User: The target is the DUF1492 domain-containing protein from Intestinibacter bartlettii.

Target sequence: MKELITKIVNTKAQIQKLKYKLEELEERKLTVGSRAISNMPRSSNRTDISDIFIRIEEVQEKIIDKQIELLHLEDQLEEKIAPLKSIERIVIRYRASGLEWNDIAKLVGYSARQSRRFYDEVIKKDKLII

Starting minibinder: QRITRSRYRAIVLVALELIQFLRRQYPDSPGGKSLFKKAYRYIRRLRKKYKRGNSKDARRELVQLLRELIAAASQ

A model of the two together, with the target as the first chain:
């Protein structure tokens, strides 16, 4: 379970990095489009536009692939946590979202230490279920 | 044509974001668990149909998926 949670967090982080890259490429697309309208030098304009579209498509496909992988990982997590108590499921889901213990505590109405204890007990139980 | 393909991918990304939002808002919904598995199959089929150039059918199926997601979230 702990390895699955780590993989979910890492996959979400990878998606976020790709989203930042996509946002940058979309802004570059608008800038290059403005230069094309203003009749900027031919060689710089034509090559830049084609390259930007290709890169946008590549990044979009990577994000889609990672989002699909994330759906599978989260389905696996939901199957593992289904028999747990409601508070345990909630804490695990927030941890898999990458939240820190202080943030989880605010959301669930327990101290950070108690929220961590809910998590630690779940991880302990998971190791005993071979 | 390439711009159309980028817009299609952007729509798929929005659908994926909506699925994740609904999972966060309704994590214990019985319809939600079934919906997540259905969403994976829909998106995989949509990508395949779009790559073959059948964008009208892919878009229709995407709209239907979004309707099902909204309906599931309303329960």
């Amino acid at each position: 379970m702990k390895e699955l949670i780590t993989k979910i967090v890492n996959t979400k982080a990878q998606i976020q990095k790709l989203k930042y890259k996509l946002e940058e490429l979309e802004e570059r697309k608008l800038t290059v489009g403005s230069r094309a309208i203003s009749n900027m030098p031919r060689s710089s304009n034509r090559t830049d536009i084609s390259d930007i579209f290709i890169r946008i498509e590549e990044v979009q496909e990577k994000i889609i692939d990672k989002q699909i992988e994330l759906l599978h990982l989260e389905d696996q997590l939901e199957e593992k946590i289904a028999p747990l108590k409601s508070i345990e499921r909630i804490v695990i889901r927030y941890r898999a979202s990458g939240l820190e213990w202080n943030d989880i505590a605010k959301l669930v109405g327990y101290s950070a230490r108690q929220s961590r204890r809910f998590y630690d007990e779940v991880i302990k139980k998971d190791k005993l279920i071979i | 044509q390439r711009i159309t393909r980028s817009r299609y991918r952007a729509i798929v990304l929005v659908a994926l974001e909506l699925i994740q939002f609904l999972r966060r808002q309704y994590p214990d919904s019985p319809g939600g668990k079934s919906l997540f598995k259905k969403a994976y199959r829909y998106i995989r089929r949509l990508r395949k149909k779009y790559k073959r150039g059948n964008s009208k059918d892919a878009r229709r199926e995407l709209v239907q998926l979004l309707r099902e997601l909204i309906a599931a979230a309303s329960q």

Reply: All structures and binding effects here come from computation, not measurement.

User: Could you give me your best estimate of whether L to I at binder position 13 strengthens, weakens or preserves binding?

Reply: Strengthens, by this estimate. In the first helix, isoleucine keeps leucine's contacts with target Q60, I63 and I64, and its backbone gains a hydrogen bond to Q67. Elsewhere, binder I19 reaches target L71, while binder Y50 and K51 engage target E61. The different branching may seat the helix better. This candidate becomes the running best.

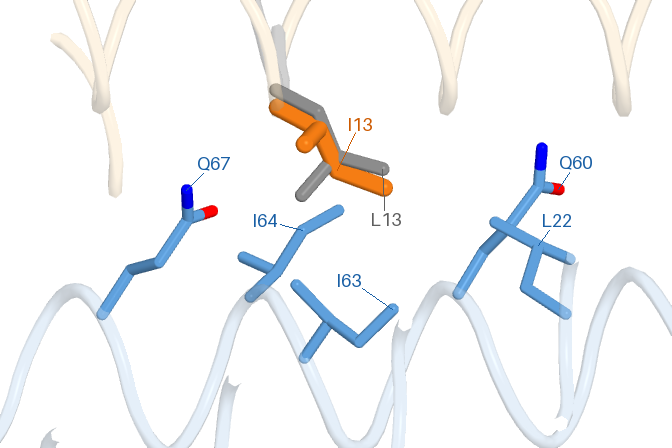
L to I at position 13, with the old side chain gray, the new one orange, and target residues including Q60, I63, I64 and Q67 blue. Here and below, any dashes link polar atoms that lie close in one sampled model; only those that persist from model to model count as bonds in the text.

User: Is I to H at position 19, with Y to K at position 50, deleterious to binding?

Reply: Yes, severely so in the prediction. Binder I19 rests against target L71, and Y50, in the second helix, hydrogen-bonds to target E61. With both replaced, no reliable complex emerges. Polar histidine may suit the leucine poorly, but either replacement could be responsible.

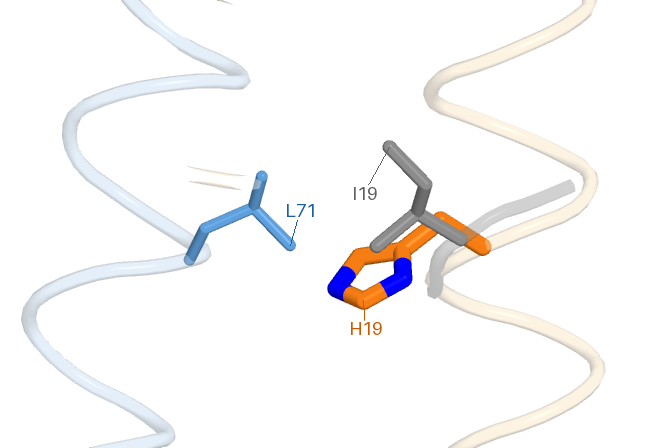
I to H at position 19, beside target L71.

User: Is the candidate with V to A at position 12 and R to E at position 44 an upgrade or a downgrade?

Reply: A predicted upgrade. Alanine still meets target I64, as valine does. In the second helix, R44 has no lasting contact, whereas E44 lies against target I68, presumably through its carbon stem. Binder Y40 gains a hydrogen bond to target D75, although Y50 and K51 release E61. Neither replacement can take sole credit, and both join the running best.

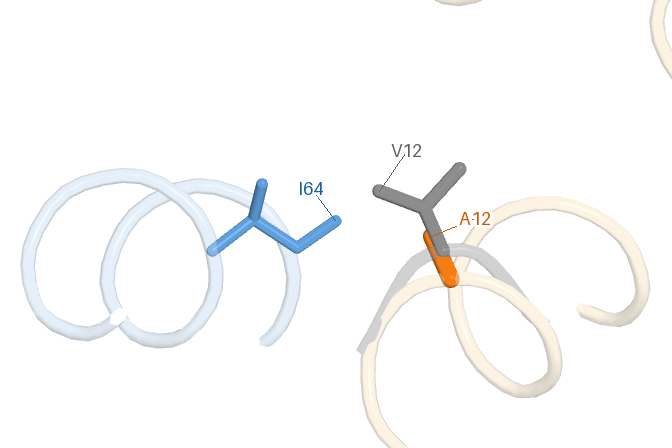
V to A at position 12, beside target I64.

User: True or false: L to Q at position 16 would boost affinity.

Reply: False; predicted affinity drops sharply. Binder L16, in the first helix, nestles against target I64, Q67 and I68. With glutamine, the binder has no dependable placement, probably because a polar amide is costly to bury against isoleucines.

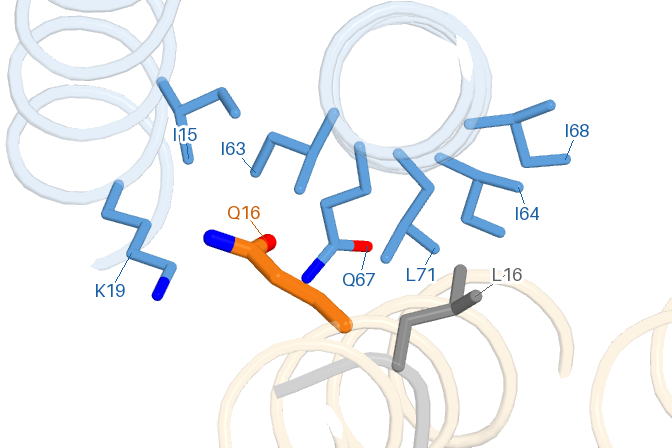
L to Q at position 16, overlaid on the earlier pose near target I64, Q67 and I68.

User: What is your estimate for L to M at position 16, with R to I at position 41?

Reply: They weaken binding greatly, by this estimate. L16 sits against target I64, Q67 and I68, while R41, in the second helix, only grazes target H72. The candidate has no convincing bound structure. Methionine is hydrophobic but unbranched and more flexible, so shape may matter, though the replacement at 41 could contribute.

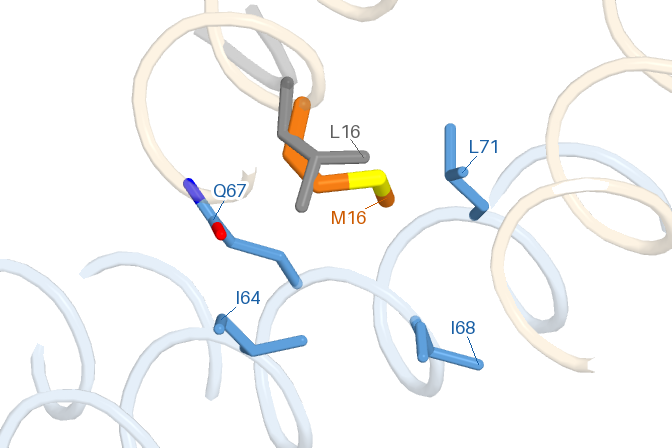
L to M at position 16, near target I64, Q67, I68 and L71.

User: Is I to Q at position 13, with L to W at position 16, deleterious?

Reply: Yes, it is predicted to be highly deleterious. Binder I13 and L16 together cover target I63, I64 and I68, and without them the docking is uncertain. Glutamine adds polarity and tryptophan adds bulk, and either might disrupt this hydrophobic patch.

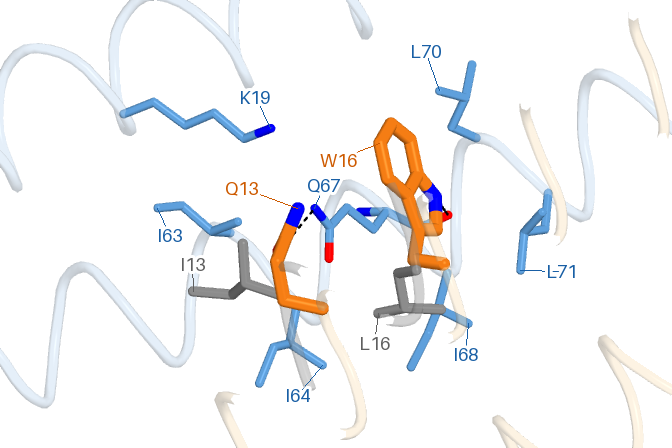
L to W at position 16 and I to Q at position 13, near target I63, I64, Q67 and I68.

User: Is L to N at position 16 an upgrade or a downgrade?

Reply: A large downgrade in the model. Leucine's fit against target I64, Q67 and I68 gives way to no trustworthy arrangement. Asparagine is close to leucine in size and branching, which suggests that shape is insufficient without a nonpolar surface.

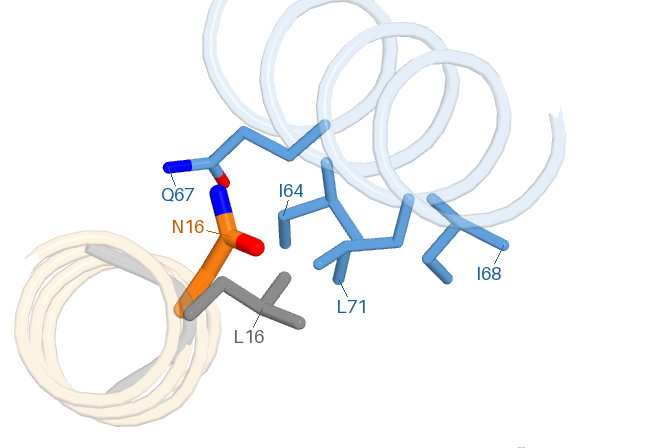
L to N at position 16, overlaid on the earlier pose near target I64, Q67, I68 and L71.

User: True or false: E to P at position 17 would boost affinity.

Reply: False; expected affinity falls steeply. Binder E17 forms a salt bridge with target K19, and the proline candidate finds no settled position. Proline removes the charge and lacks the backbone NH that a helix needs, so it may also distort the neighboring L16.

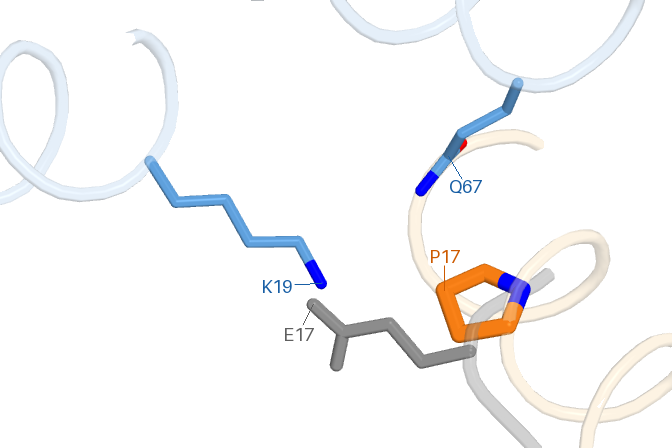
E to P at position 17, near target K19 and Q67.

User: Would you estimate that R to E at position 47 strengthens, weakens or preserves binding?

Reply: Roughly preserves it, by this estimate. R47, in the second helix, forms salt bridges with target E61 and D65 and touches I64. Glutamate keeps the I64 contact but puts a like charge near E61. The binder's N-terminal end also shifts, losing salt bridges to target E57 and gaining contacts with S50, F53 and Q60. Those may compensate, but the contacts do not clearly explain the tolerance. The running best keeps R47.

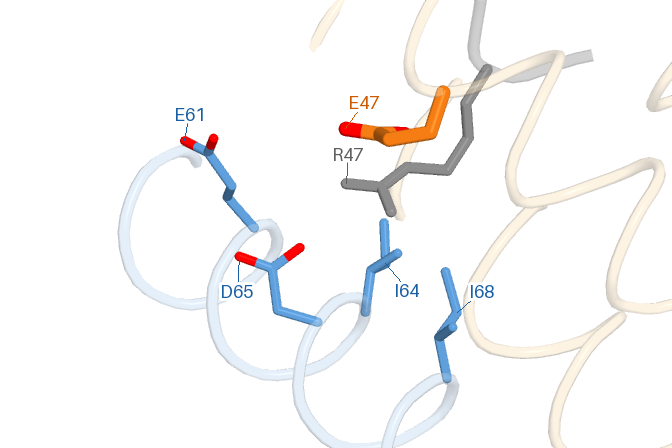
R to E at position 47, near target E61, I64, D65 and I68.

User: Is R to E at position 9, with Y to N at position 40, deleterious?

Reply: Yes, deleterious according to the prediction. R9, in the first helix, lies along target E57, Q60, E61 and I64 and forms a salt bridge with E61. E9 instead brings negative charge close to both glutamates. N40 retains tyrosine's L71 contact and hydrogen bond to D75, but loses its packing against H72 and D75. Repulsion, lost surface or both could explain the decline.

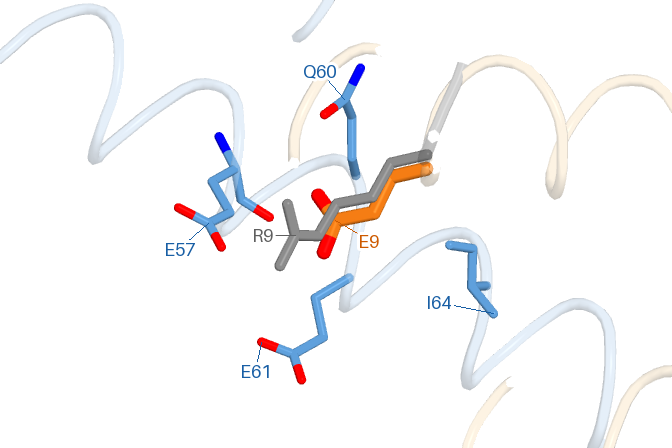
R to E at position 9, near target E57, Q60, E61 and I64.

User: Are E to R at position 17 and K to Q at position 33 together an upgrade or a downgrade?

Reply: A major computed downgrade. Binder E17 pairs with target K19, and K33, in the second helix, pairs with target E78 despite the nearby R93. The candidate yields no credible complex. Arginine could repel K19 and glutamine cannot form a salt bridge, but their effects are not separable.

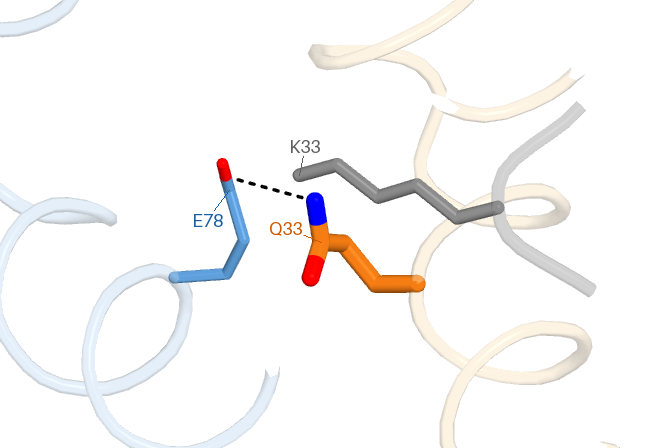
K to Q at position 33, beside target E78.

User: True or false: L to E at position 16 would boost affinity.

Reply: False; modelled affinity goes far down. Leucine's contacts with target I64, Q67 and I68 are gone, with no well-defined binding mode in their place. Burying a charge among hydrophobic side chains is probably too costly.

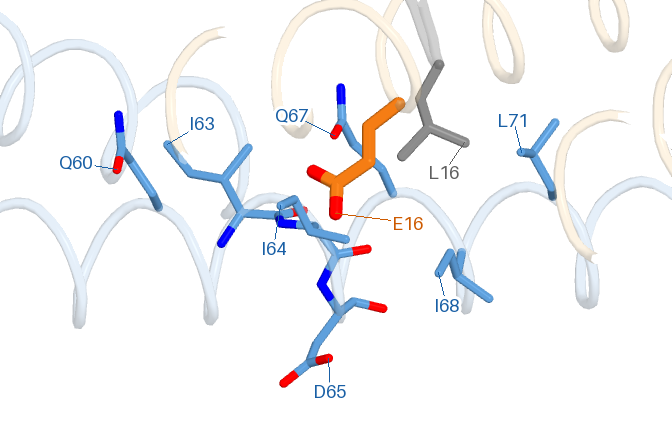
L to E at position 16, overlaid on the earlier pose near target I64, D65, Q67 and I68.

User: What is your estimate for A to Y at position 12, with Q to F at position 20?

Reply: They leave binding about level, by this estimate. Tyrosine touches target I64, as alanine does. Further along the first helix, Q20 contacts target L71, while F20 spreads across Q67, L70, L71 and E74. Meanwhile, binder R2 loses its packing with target F53, and R9 with E57 and E61. These shifts may cancel out, and the running best stays unchanged.

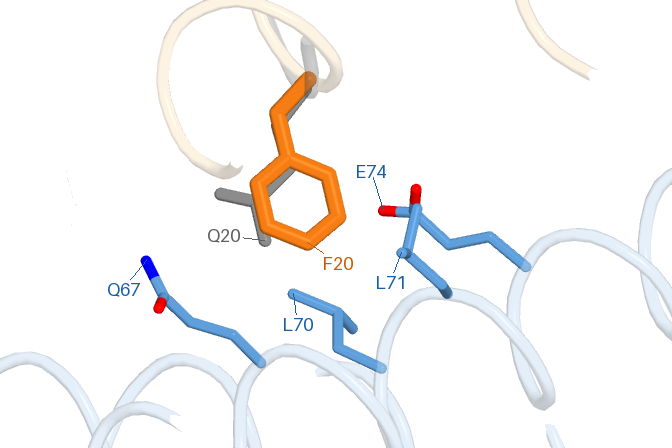
Q to F at position 20, near target Q67, L70, L71 and E74.

User: Is P to L at position 27 deleterious?

Reply: No; it is predicted to be strongly advantageous. In the loop between the binder's helices, proline touches target R93, while leucine reaches both R93 and E78, probably against their carbon stems. Binder Q20 and R23 gain hydrogen bonds to target E74, and D28 no longer sits close to the like-charged E78. Longer reach and a freer backbone may help the loop settle. This candidate becomes the running best.

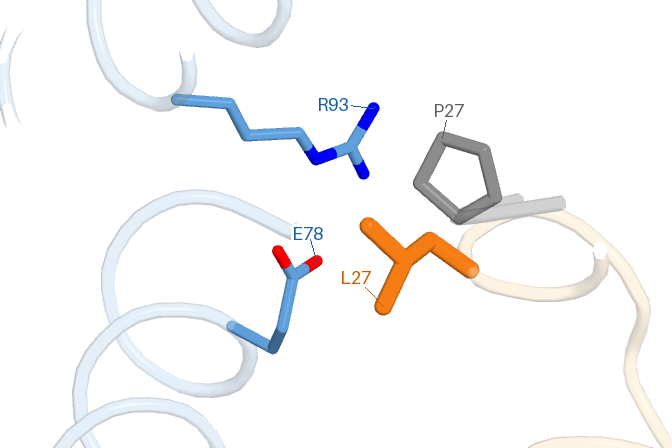
P to L at position 27, beside target E78 and R93.

User: Is L to A at position 16 an upgrade or a downgrade?

Reply: A steep predicted downgrade. Alanine still touches target Q67 but loses I64 and I68, and binder Y40 loses its hydrogen bond to target D75. Alanine is nonpolar and favors helices, so the likely problem is the space it leaves unfilled.

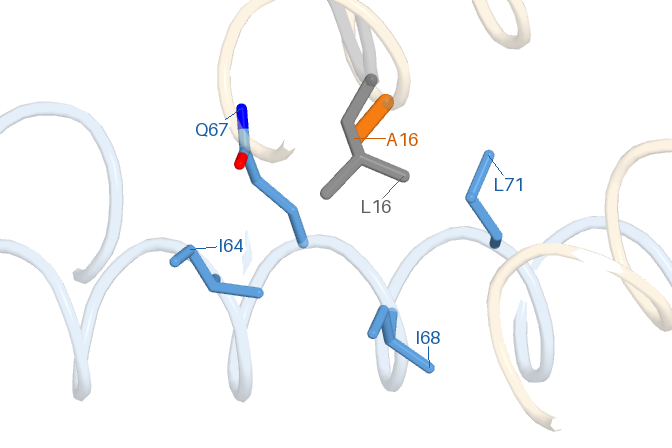
L to A at position 16, near target I64, Q67, I68 and L71.

User: True or false: L to T at position 27, with D to I at position 28, would boost affinity.

Reply: False; computed affinity drops substantially. L27 leans on target E78 and R93, and D28 forms salt bridges with target R89 and R93. Neither new residue holds a lasting contact, and the hydrogen bonds from binder Q20 and R23 to target E74 disappear. The loop seems to lose its anchorage, though the blame cannot be divided.

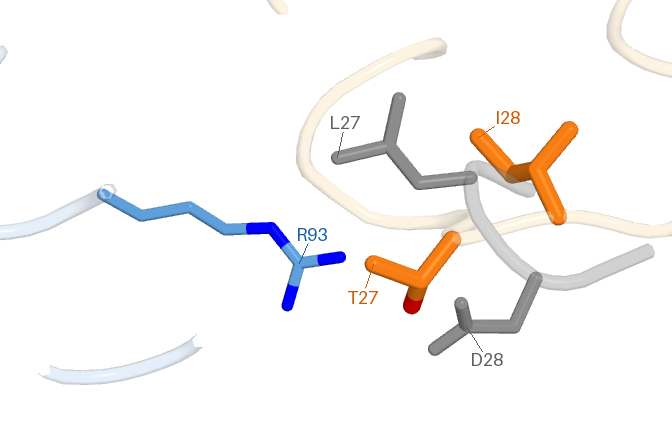
L to T at position 27 and D to I at position 28 near target R93, with the old binder overlaid on the new pose.

User: Would you estimate that R to H at position 5 strengthens, weakens or preserves binding?

Reply: Preserves it, more or less, by this estimate. Near the start of the first helix, R5 forms a salt bridge with target E57, which histidine merely brushes. This peripheral pairing apparently contributes little. The running best keeps R5.

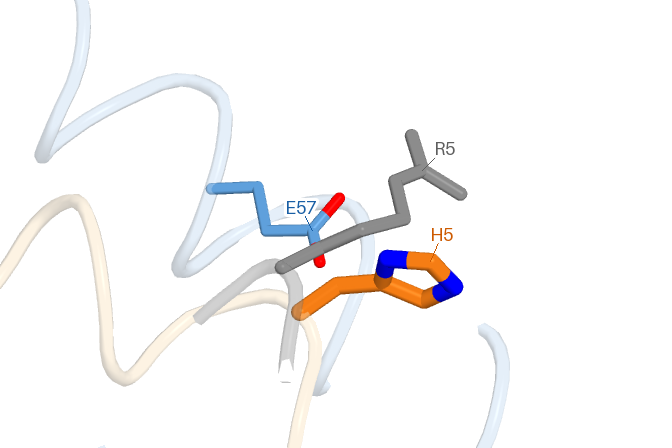
R to H at position 5, beside target E57.

User: Is R to Y at position 47 deleterious?

Reply: Yes, markedly deleterious in the prediction. Tyrosine touches target I64 and I68 but gives up the salt bridges to E61 and D65. Binder R9 also loses its packing with E61, and R23 its hydrogen bond to E74's backbone. Glutamate at 47 is tolerated in an earlier design, so lost salt bridges alone are an unlikely explanation. The rigid ring may shift how the helices sit.

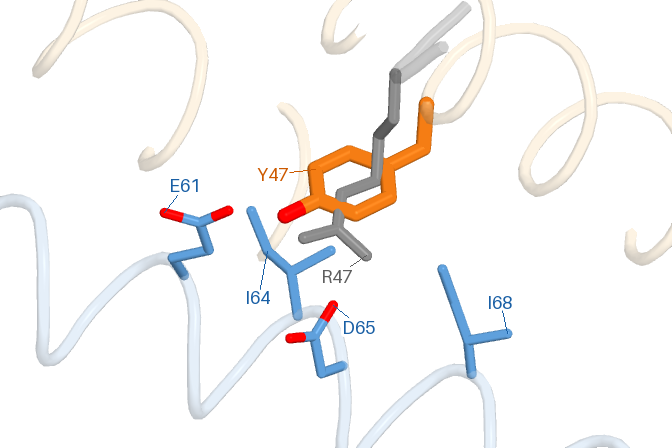
R to Y at position 47, near target E61, I64, D65 and I68.

User: Which design is best overall, and what does this target want?

Reply: The best carries L to I at position 13, V to A at position 12, R to E at position 44 and P to L at position 27. It is predicted to bind far better than the start, with a confidently modelled interface.

Final sequence: QRITRSRYRAIAIVALELIQFLRRQYLDSPGGKSLFKKAYRYIERLRKKYKRGNSKDARRELVQLLRELIAAASQ

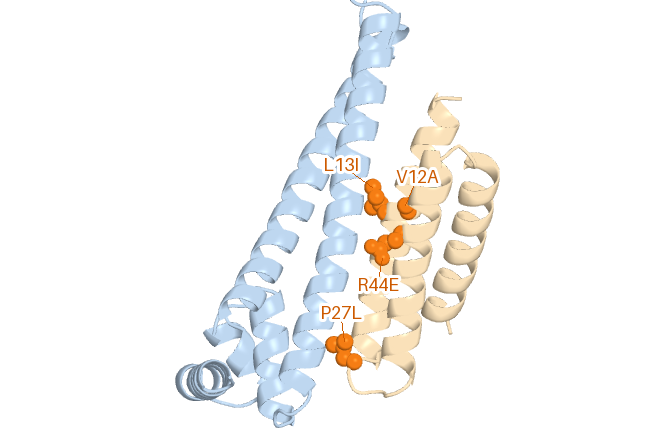
The whole final complex, with the target pale blue, the binder pale orange and the side chains that differ from the start as orange spheres.

The predictions favor a hydrophobic center over target I63, I64, I68 and L71, supplied by binder I13, L16 and I19. Position 16 appears to need leucine's size and nonpolar character, since every candidate replacing it fares much worse. In the loop, they favor leucine at 27 against target E78 and R93, with D28 beside it pairing with R89 and R93.

Around these, they favor keeping binder E17 opposite target K19, R9 and R23 along the target's acidic residues, and Y40 against H72 and D75, although most of that evidence comes from paired replacements or contacts alone. Positions 5, 12 and 20 look more permissive. The predictions argue against polar, charged or undersized residues at 16, proline at 17, tyrosine at 47, and giving up the loop contacts at 27 and 28 together.